# Side-chain swaps in a minibinder against an archaeal flavodoxin-like protein

The target was a flavodoxin-like domain-containing protein from Archaea.

Target sequence: MKVLIVYYTKYGNTEKVANLIAEGITSVDEHEVTVKNVKKIQLKKEDSYDLLLIGSPNHFGRHVGSIKKFINKLPKSQLRVNAYAVFDTYITADFEKAVKKMEEQISEVLPELTKANPGLSIKVEGTGTSKGPIVKEDLPKCQKFGIKLVQG

Starting binder: MLPPPPDRSPEEKAQYRYHMRMVARMERLRAAGDTEGLEAAEREASATMDEWDEAGTLEDLPFAF

In silico complex, binder last:
Amino acid sequence: MKVLIVYYTKYGNTEKVANLIAEGITSVDEHEVTVKNVKKIQLKKEDSYDLLLIGSPNHFGRHVGSIKKFINKLPKSQLRVNAYAVFDTYITADFEKAVKKMEEQISEVLPELTKANPGLSIKVEGTGTSKGPIVKEDLPKCQKFGIKLVQG
Amino acid sequence: MLPPPPDRSPEEKAQYRYHMRMVARMERLRAAGDTEGLEAAEREASATMDEWDEAGTLEDLPFAF
Repeated sequence: MKVLIVYYTKYGNTEKVANLIAEGITSVDEHEVTVKNVKKIQLKKEDSYDLLLIGSPNHFGRHVGSIKKFINKLPKSQLRVNAYAVFDTYITADFEKAVKKMEEQISEVLPELTKANPGLSIKVEGTGTSKGPIVKEDLPKCQKFGIKLVQG
Repeated sequence: MLPPPPDRSPEEKAQYRYHMRMVARMERLRAAGDTEGLEAAEREASATMDEWDEAGTLEDLPFAF
């Protein structure tokens, strides 16, 4: 399976989630995983993937502006994907809120794209920011999510 | 509503007060069953935070929720 993971991170926690998911995917079999920061990806240079993963921290229950813009560009890009899944990080009562908003936006702009799995929502320690670290109980969920996505 | 700690910068205090006002507004909208107003408030607050982050002025908010 060929997998692209695109994420935004401010304090490194969503990046860590992305990397742990990638570790889960590569631990199972021969899979190809590319992990890219949304601010560094060049969509014109991306071709095709079996699976696209998109990750964002929560800002008042929503994914961040750079991820919103990335999703809006997908229909007009050369990037072809067979399926998607999303993940977020949160600190208080925002469990799954950015996941659900990303899924809503993706189904609006790419209504035919298959959701491969329910989204992953990872709790981060912090007060009013997603500064971290990732809550210890949630760390194993990241690798398990990667394994599940490719074992299916 | 808890006031911001006195040892924070003016920018941190301003962002904390904005955060607390938006949380209170969202709580009132939720209690009233105003789902459209709640969605709009969440969108407004998220966009404001994105503007601060993009400008490099988003401060740490040390207060839990």

All structures and binding outcomes described here were predicted by computer, not measured.

## Step 1: E54D and P62V

The binder's E54, in helix 2, was shortened to aspartate, and loop residue P62 became valine. Their contacts were unknown, since the starting design could not be placed reliably on the target. The pair ranked about the same and was dropped. Its placement was still too uncertain to interpret.

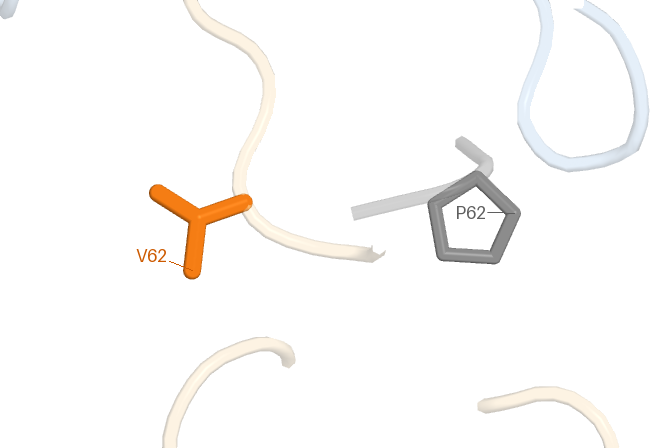
P62V with the old binder overlaid on the new pose, old side chain gray and new orange; target residues, blue in close-ups, are too distant to appear. Dashes in these pictures mark polar contacts in a single prediction; a bond that most other predictions lack is treated as absent in the text.

## Step 2: F65N

The binder's last residue, a loop phenylalanine with no assignable contacts, became asparagine. This variant was predicted to bind better and became the working design.

In a now credible pose, N65 lay against target P57, T89, Y90 and I91, and hydrogen-bonded to T89 and the backbone of N58. A compact amide may suit this partly polar site better than a bulky ring.

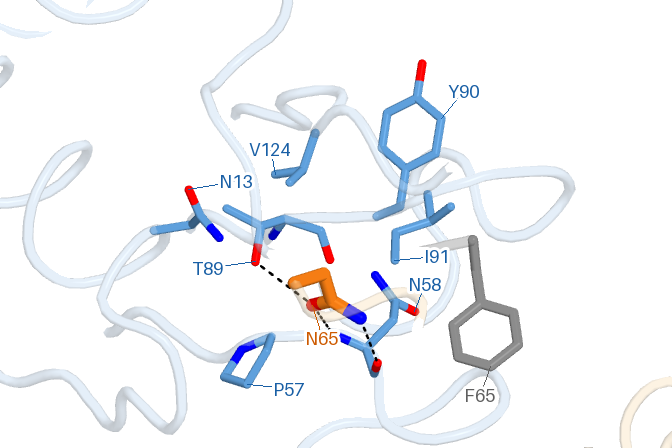
F65N near target P57, N58, T89, Y90 and I91, with the old binder overlaid on the new pose.

## Step 3: A64D

Loop residue A64, which rested on target Y11, was swapped for aspartate. The ranking hardly moved, so alanine stayed. D64 touched target K131 as well as Y11, and binder V23 reached target F60, but these additions brought no evident benefit.

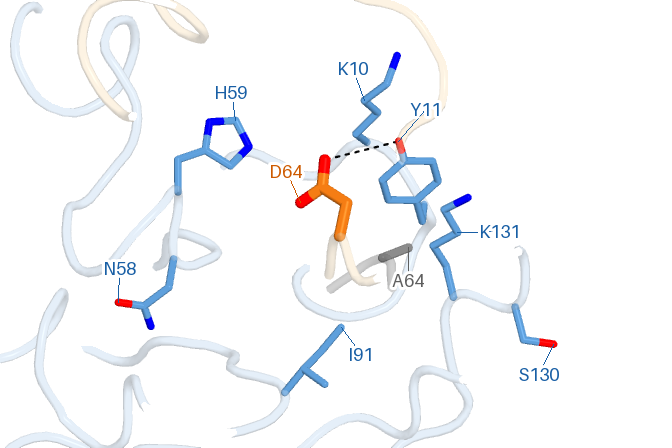
A64D beside target Y11 and K131.

## Step 4: D53F and N65T

In helix 2, D53 hydrogen-bonded to target Y8 and formed a salt bridge with target K39. It became phenylalanine, while N65, bonded to target N58 and T89, became threonine. Together the swaps were expected to hurt and were discarded.

No reliable pose remained. Phenylalanine cannot form a salt bridge, and threonine has less reach than asparagine, so either swap could have been responsible.

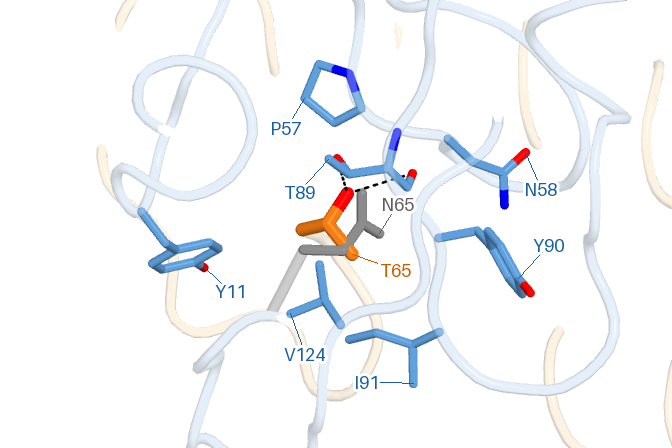
N65T near target N58, T89 and Y90.

## Step 5: N65L

Leucine, similar in size but nonpolar, replaced the terminal N65 that bonded to target N58 and T89. The variant ranked worse, and asparagine was retained.

L65 still touched target P57, Y90 and I91, and its backbone bonded to that of target Y11. Losing the amide's hydrogen bonds probably outweighed that gain in this design.

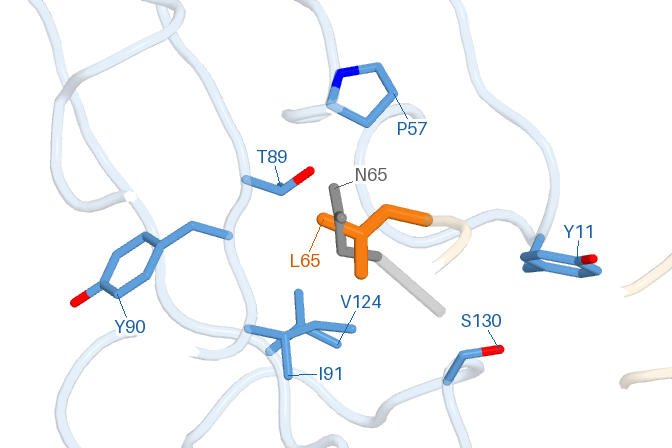
N65L among target Y11, P57, Y90 and I91.

## Step 6: D50E

D50 in helix 2 bonded to the backbone of target G65 and paired with the charge of target K68. Lengthening it to glutamate was predicted to weaken binding, so it was left unchanged.

E50 kept the G65 bond but lost the salt bridge, and binder E39 lost its bridge to target R62. With the charge conserved, side-chain length was the likely problem.

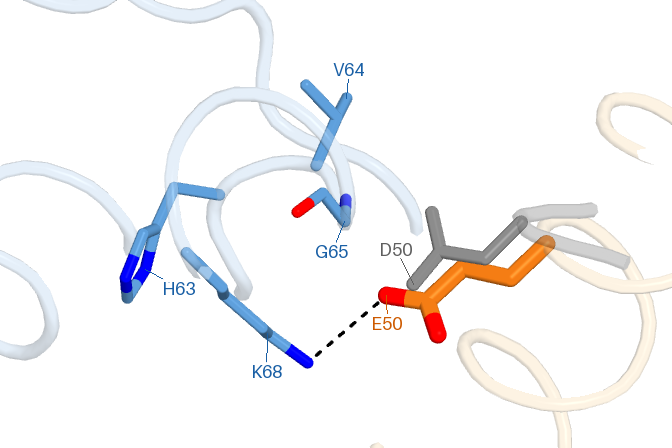
D50E beside target G65 and K68.

## Step 7: E59P

Loop residue E59, which only grazed target K10 and Y11, became proline. The result ranked far better and took over as the working design.

P59 made equally faint contact. Elsewhere, binder F63 gained a backbone hydrogen bond with target G128 and binder V23 met target F60, while binder D60 left target Y11. Proline restricts backbone rotation, so it may have held the loop in a favorable shape.

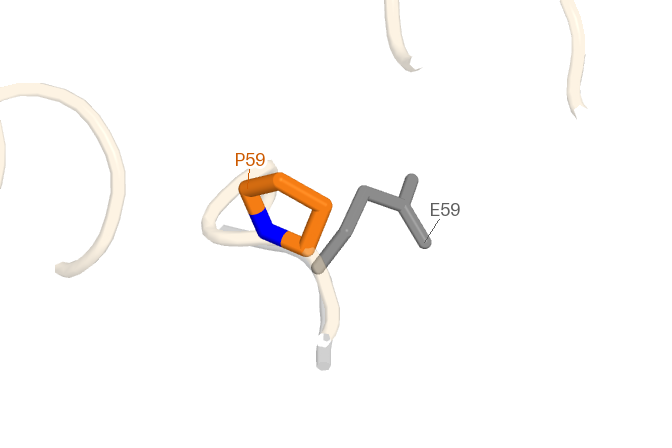
E59P, with no target residue near enough to show.

## Step 8: M26T

In helix 1, M26 leaned on target F60 and was exchanged for the smaller threonine. This swap was expected to help and was carried forward.

T26 still touched F60, now joined by binder M22, although binder N65 lost contact with target I91. The shorter side chain perhaps let the helix settle around the aromatic ring.

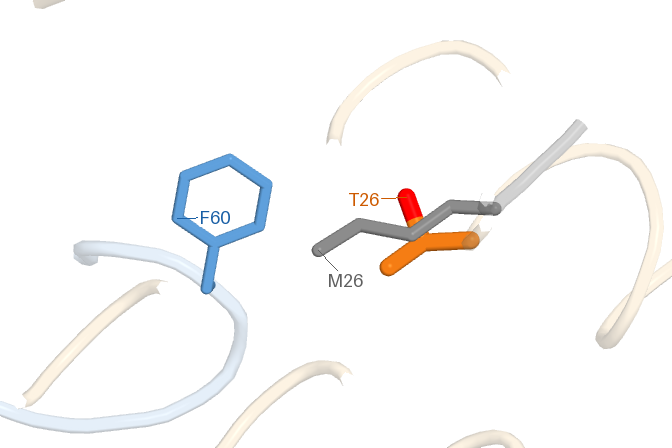
M26T against target F60.

## Step 9: R30A

R30 in helix 1 held its positive charge near that of target K97. Trimming it to alanine left the ranking essentially unchanged, and arginine remained. A30 had no consistent target contact, so any repulsion it relieved was probably minor.

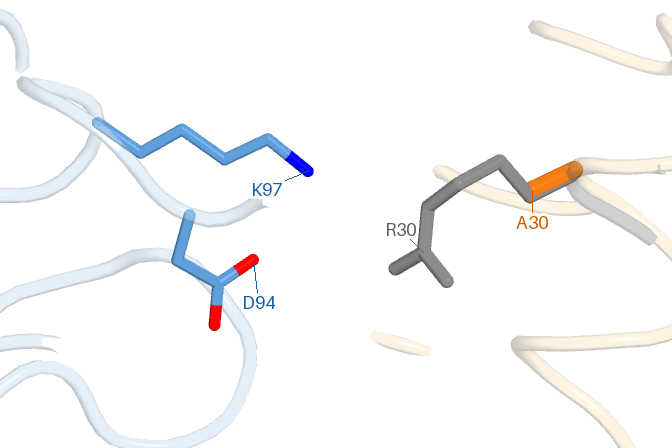
R30A near target D94 and K97.

## Step 10: H19N

H19, another helix 1 residue lying against target F60, became asparagine. The variant was predicted to bind far worse and was set aside.

N19 scarcely reached F60, and binder F63 lost its hold on target T127 and G128, despite new contacts elsewhere. Histidine's ring likely gave F60 a packing surface that the smaller amide could not supply.

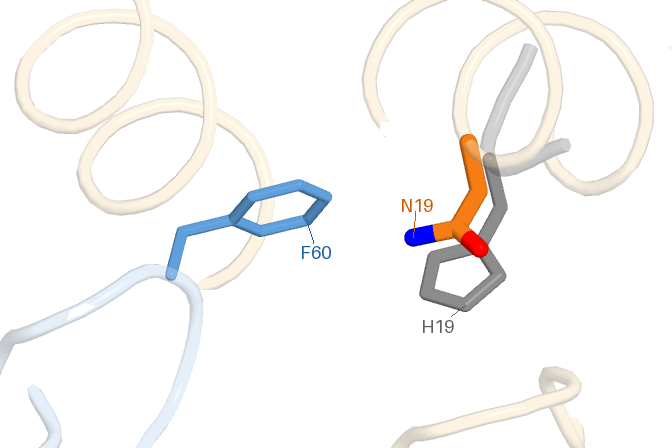
H19N beside target F60.

## Step 11: L61F

Loop residue L61 hydrogen-bonded through its backbone to target Y11 and K131. With phenylalanine in its place, the design ranked far worse, so leucine stayed.

The F61 backbone bonded to target Y11 and S130. Binder D60 lost a salt bridge with target K131, and binder F63 lost its bond to target G128. The larger side chain apparently rearranged the loop.

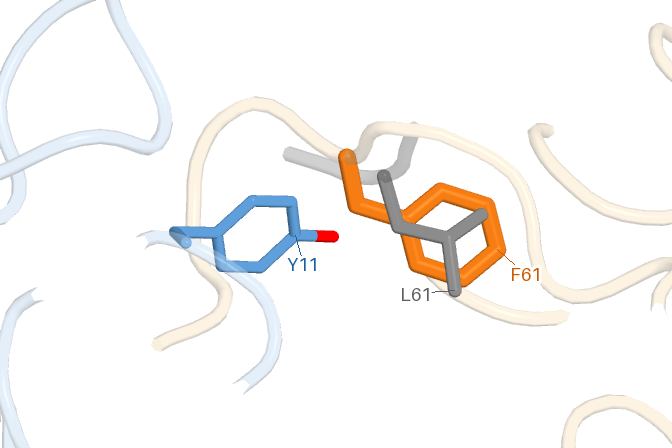
L61F near target Y11.

## Step 12: F63I

Isoleucine replaced F63, the loop residue that lay across target T127 and G128 and bonded to the G128 backbone. The swap was expected to hurt greatly and was not kept.

I63 touched target H59 instead, and binder L61 lost its bond to target Y11. A flat ring probably fits over the exposed backbone of a glycine more closely than a branched side chain can.

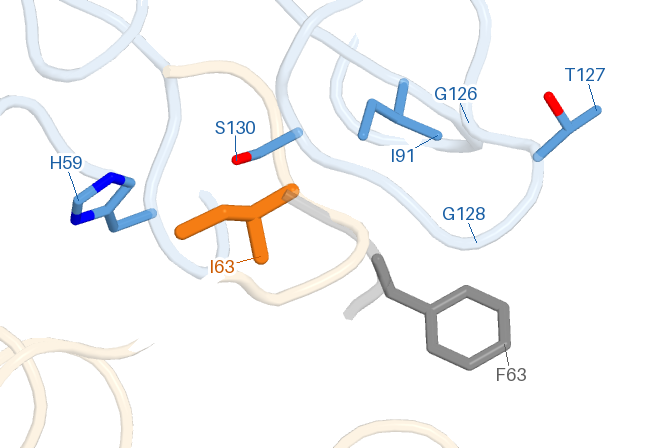
F63I among target H59, T127 and G128.

## Step 13: L61Y

L61, with its backbone bonds to target Y11 and K131, was next changed to tyrosine. Predicted binding was far worse, and the working design stood.

Y61 bonded only to Y11. As with phenylalanine, binder D60 lost its bridge to target K131 and binder F63 its bond to target G128. The shared pattern suggested that aromatic bulk here distorts the loop.

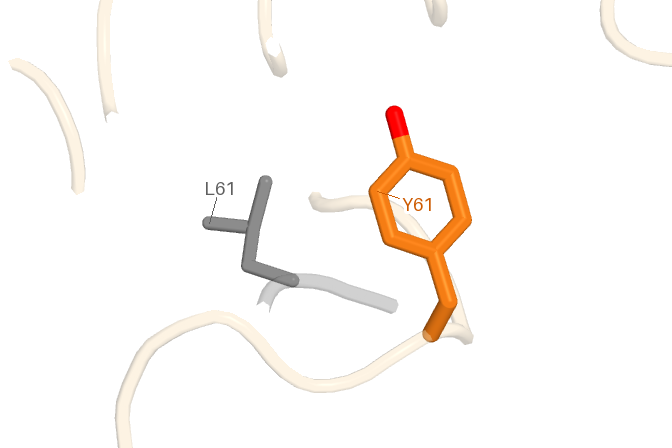
L61Y with the old binder overlaid on the new pose and no target residue close enough to show.

## Step 14: Y16W and R43A

Y16 in helix 1, which brushed target T129, became tryptophan. R43 in helix 2, in marginal contact with target R62, became alanine. The combination ranked better, and both swaps entered the working design.

The new residues touched the same partners just as lightly, so the contacts did not explain the gain. Removing a positive charge near R62 may have contributed, but neither swap was tested alone.

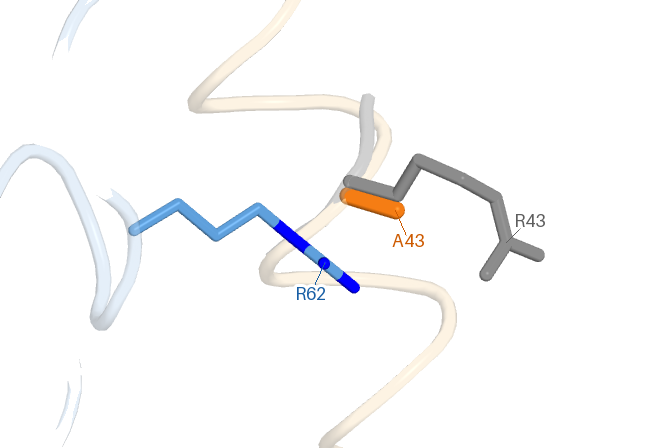
R43A near target R62.

## Step 15: E39D

E39 in helix 2, salt-bridged to target R62, was shortened to aspartate. The swap was expected to make little difference and was not adopted. D39 preserved the bridge, suggesting that either acid could reach this flexible arginine.

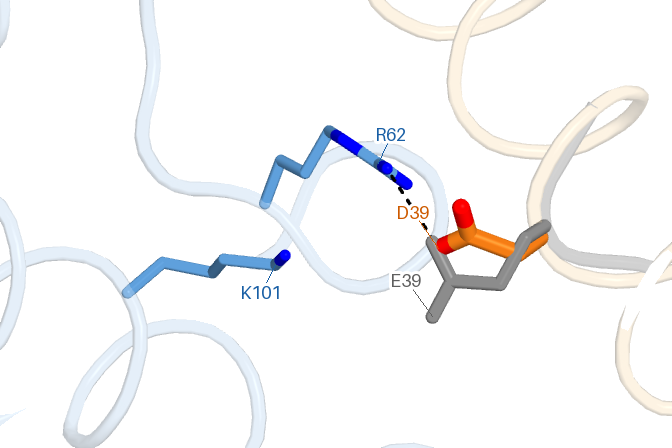
E39D near target R62 and K101.

## Step 16: N65L

Leucine was tried again at the binder's terminus, where N65 bonded to target N13, N58 and T89 and touched P57, Y90, I91 and V124. This time the variant ranked about level with the working design, which kept asparagine.

L65 lacked those hydrogen bonds but nestled against target T89, Y90, I91, V124 and K131, while binder W16 settled on target T129. Packing may have compensated, or the swaps adopted since step 5 may have reduced reliance on the amide.

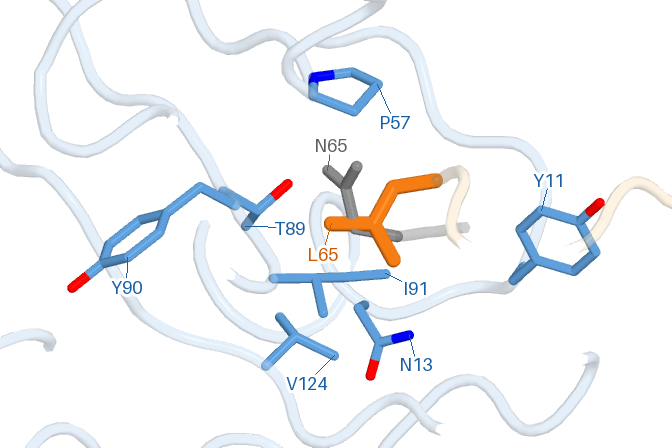
N65L among target T89, Y90, I91 and V124.

## Step 17: L58M and A64P

In the binder's terminal loop, L58 touched target K10 and bonded to it through the backbone, while A64 rested on target Y11 and K131. They became methionine and proline, respectively. The pair ranked far worse and was rejected.

M58 had no lasting contact, P64 only skimmed target I91, G128 and S130, and binder L61 lost its bond to target K131. Proline may have bent the loop unfavorably, but its effect could not be separated from methionine's.

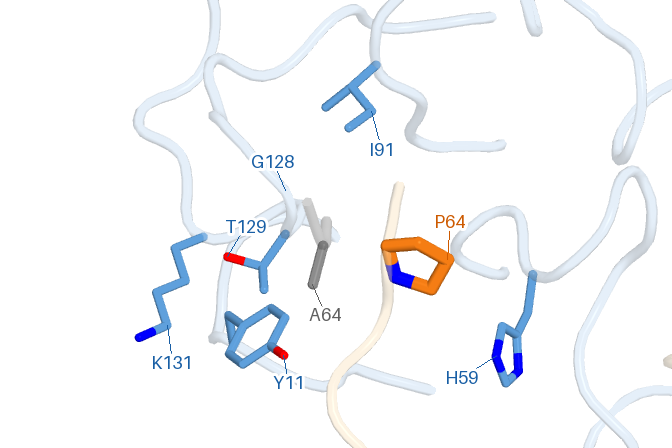
A64P near target Y11, I91, G128 and K131.

## The resulting design

The best design came from step 14. It carried Y16W, M26T, R43A, E59P and F65N, ranked far better than the start, and had a confidently predicted interface.

Final binder: MLPPPPDRSPEEKAQWRYHMRMVARTERLRAAGDTEGLEAAEAEASATMDEWDEAGTLPDLPFAN

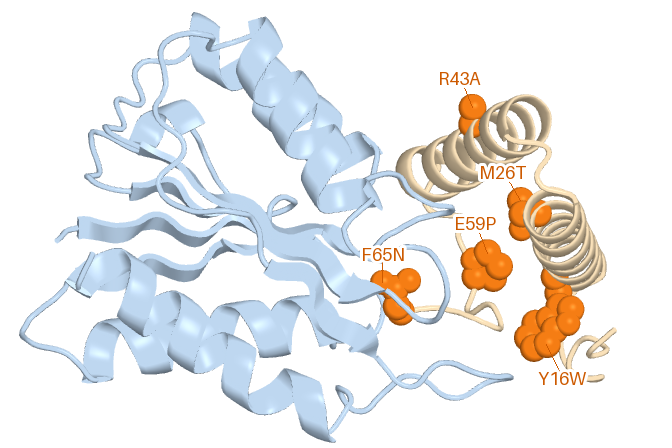
The final complex, with the target pale blue, the binder pale orange and side chains that differ from the start as orange spheres.

## What this target wants from a binder

The predictions favored surrounding target F60 with binder H19, M22, V23, T26, A45 and M49. Histidine was much preferred to asparagine at 19, and threonine outranked methionine at 26.

Along helix 2, binder acids at 39, 50, 53 and 54 matched target R62, K68, K39 and K69, respectively. Either acid served at 39, whereas 50 favored aspartate.

The binder's terminal loop did best with proline at 59, leucine at 61 and phenylalanine at 63, the last lying over target T127 and G128. Asparagine suited 65, although leucine matched it in a later design. The predictions argued against aromatic bulk at 61, isoleucine at 63, and the pairs D53F with N65T and L58M with A64P.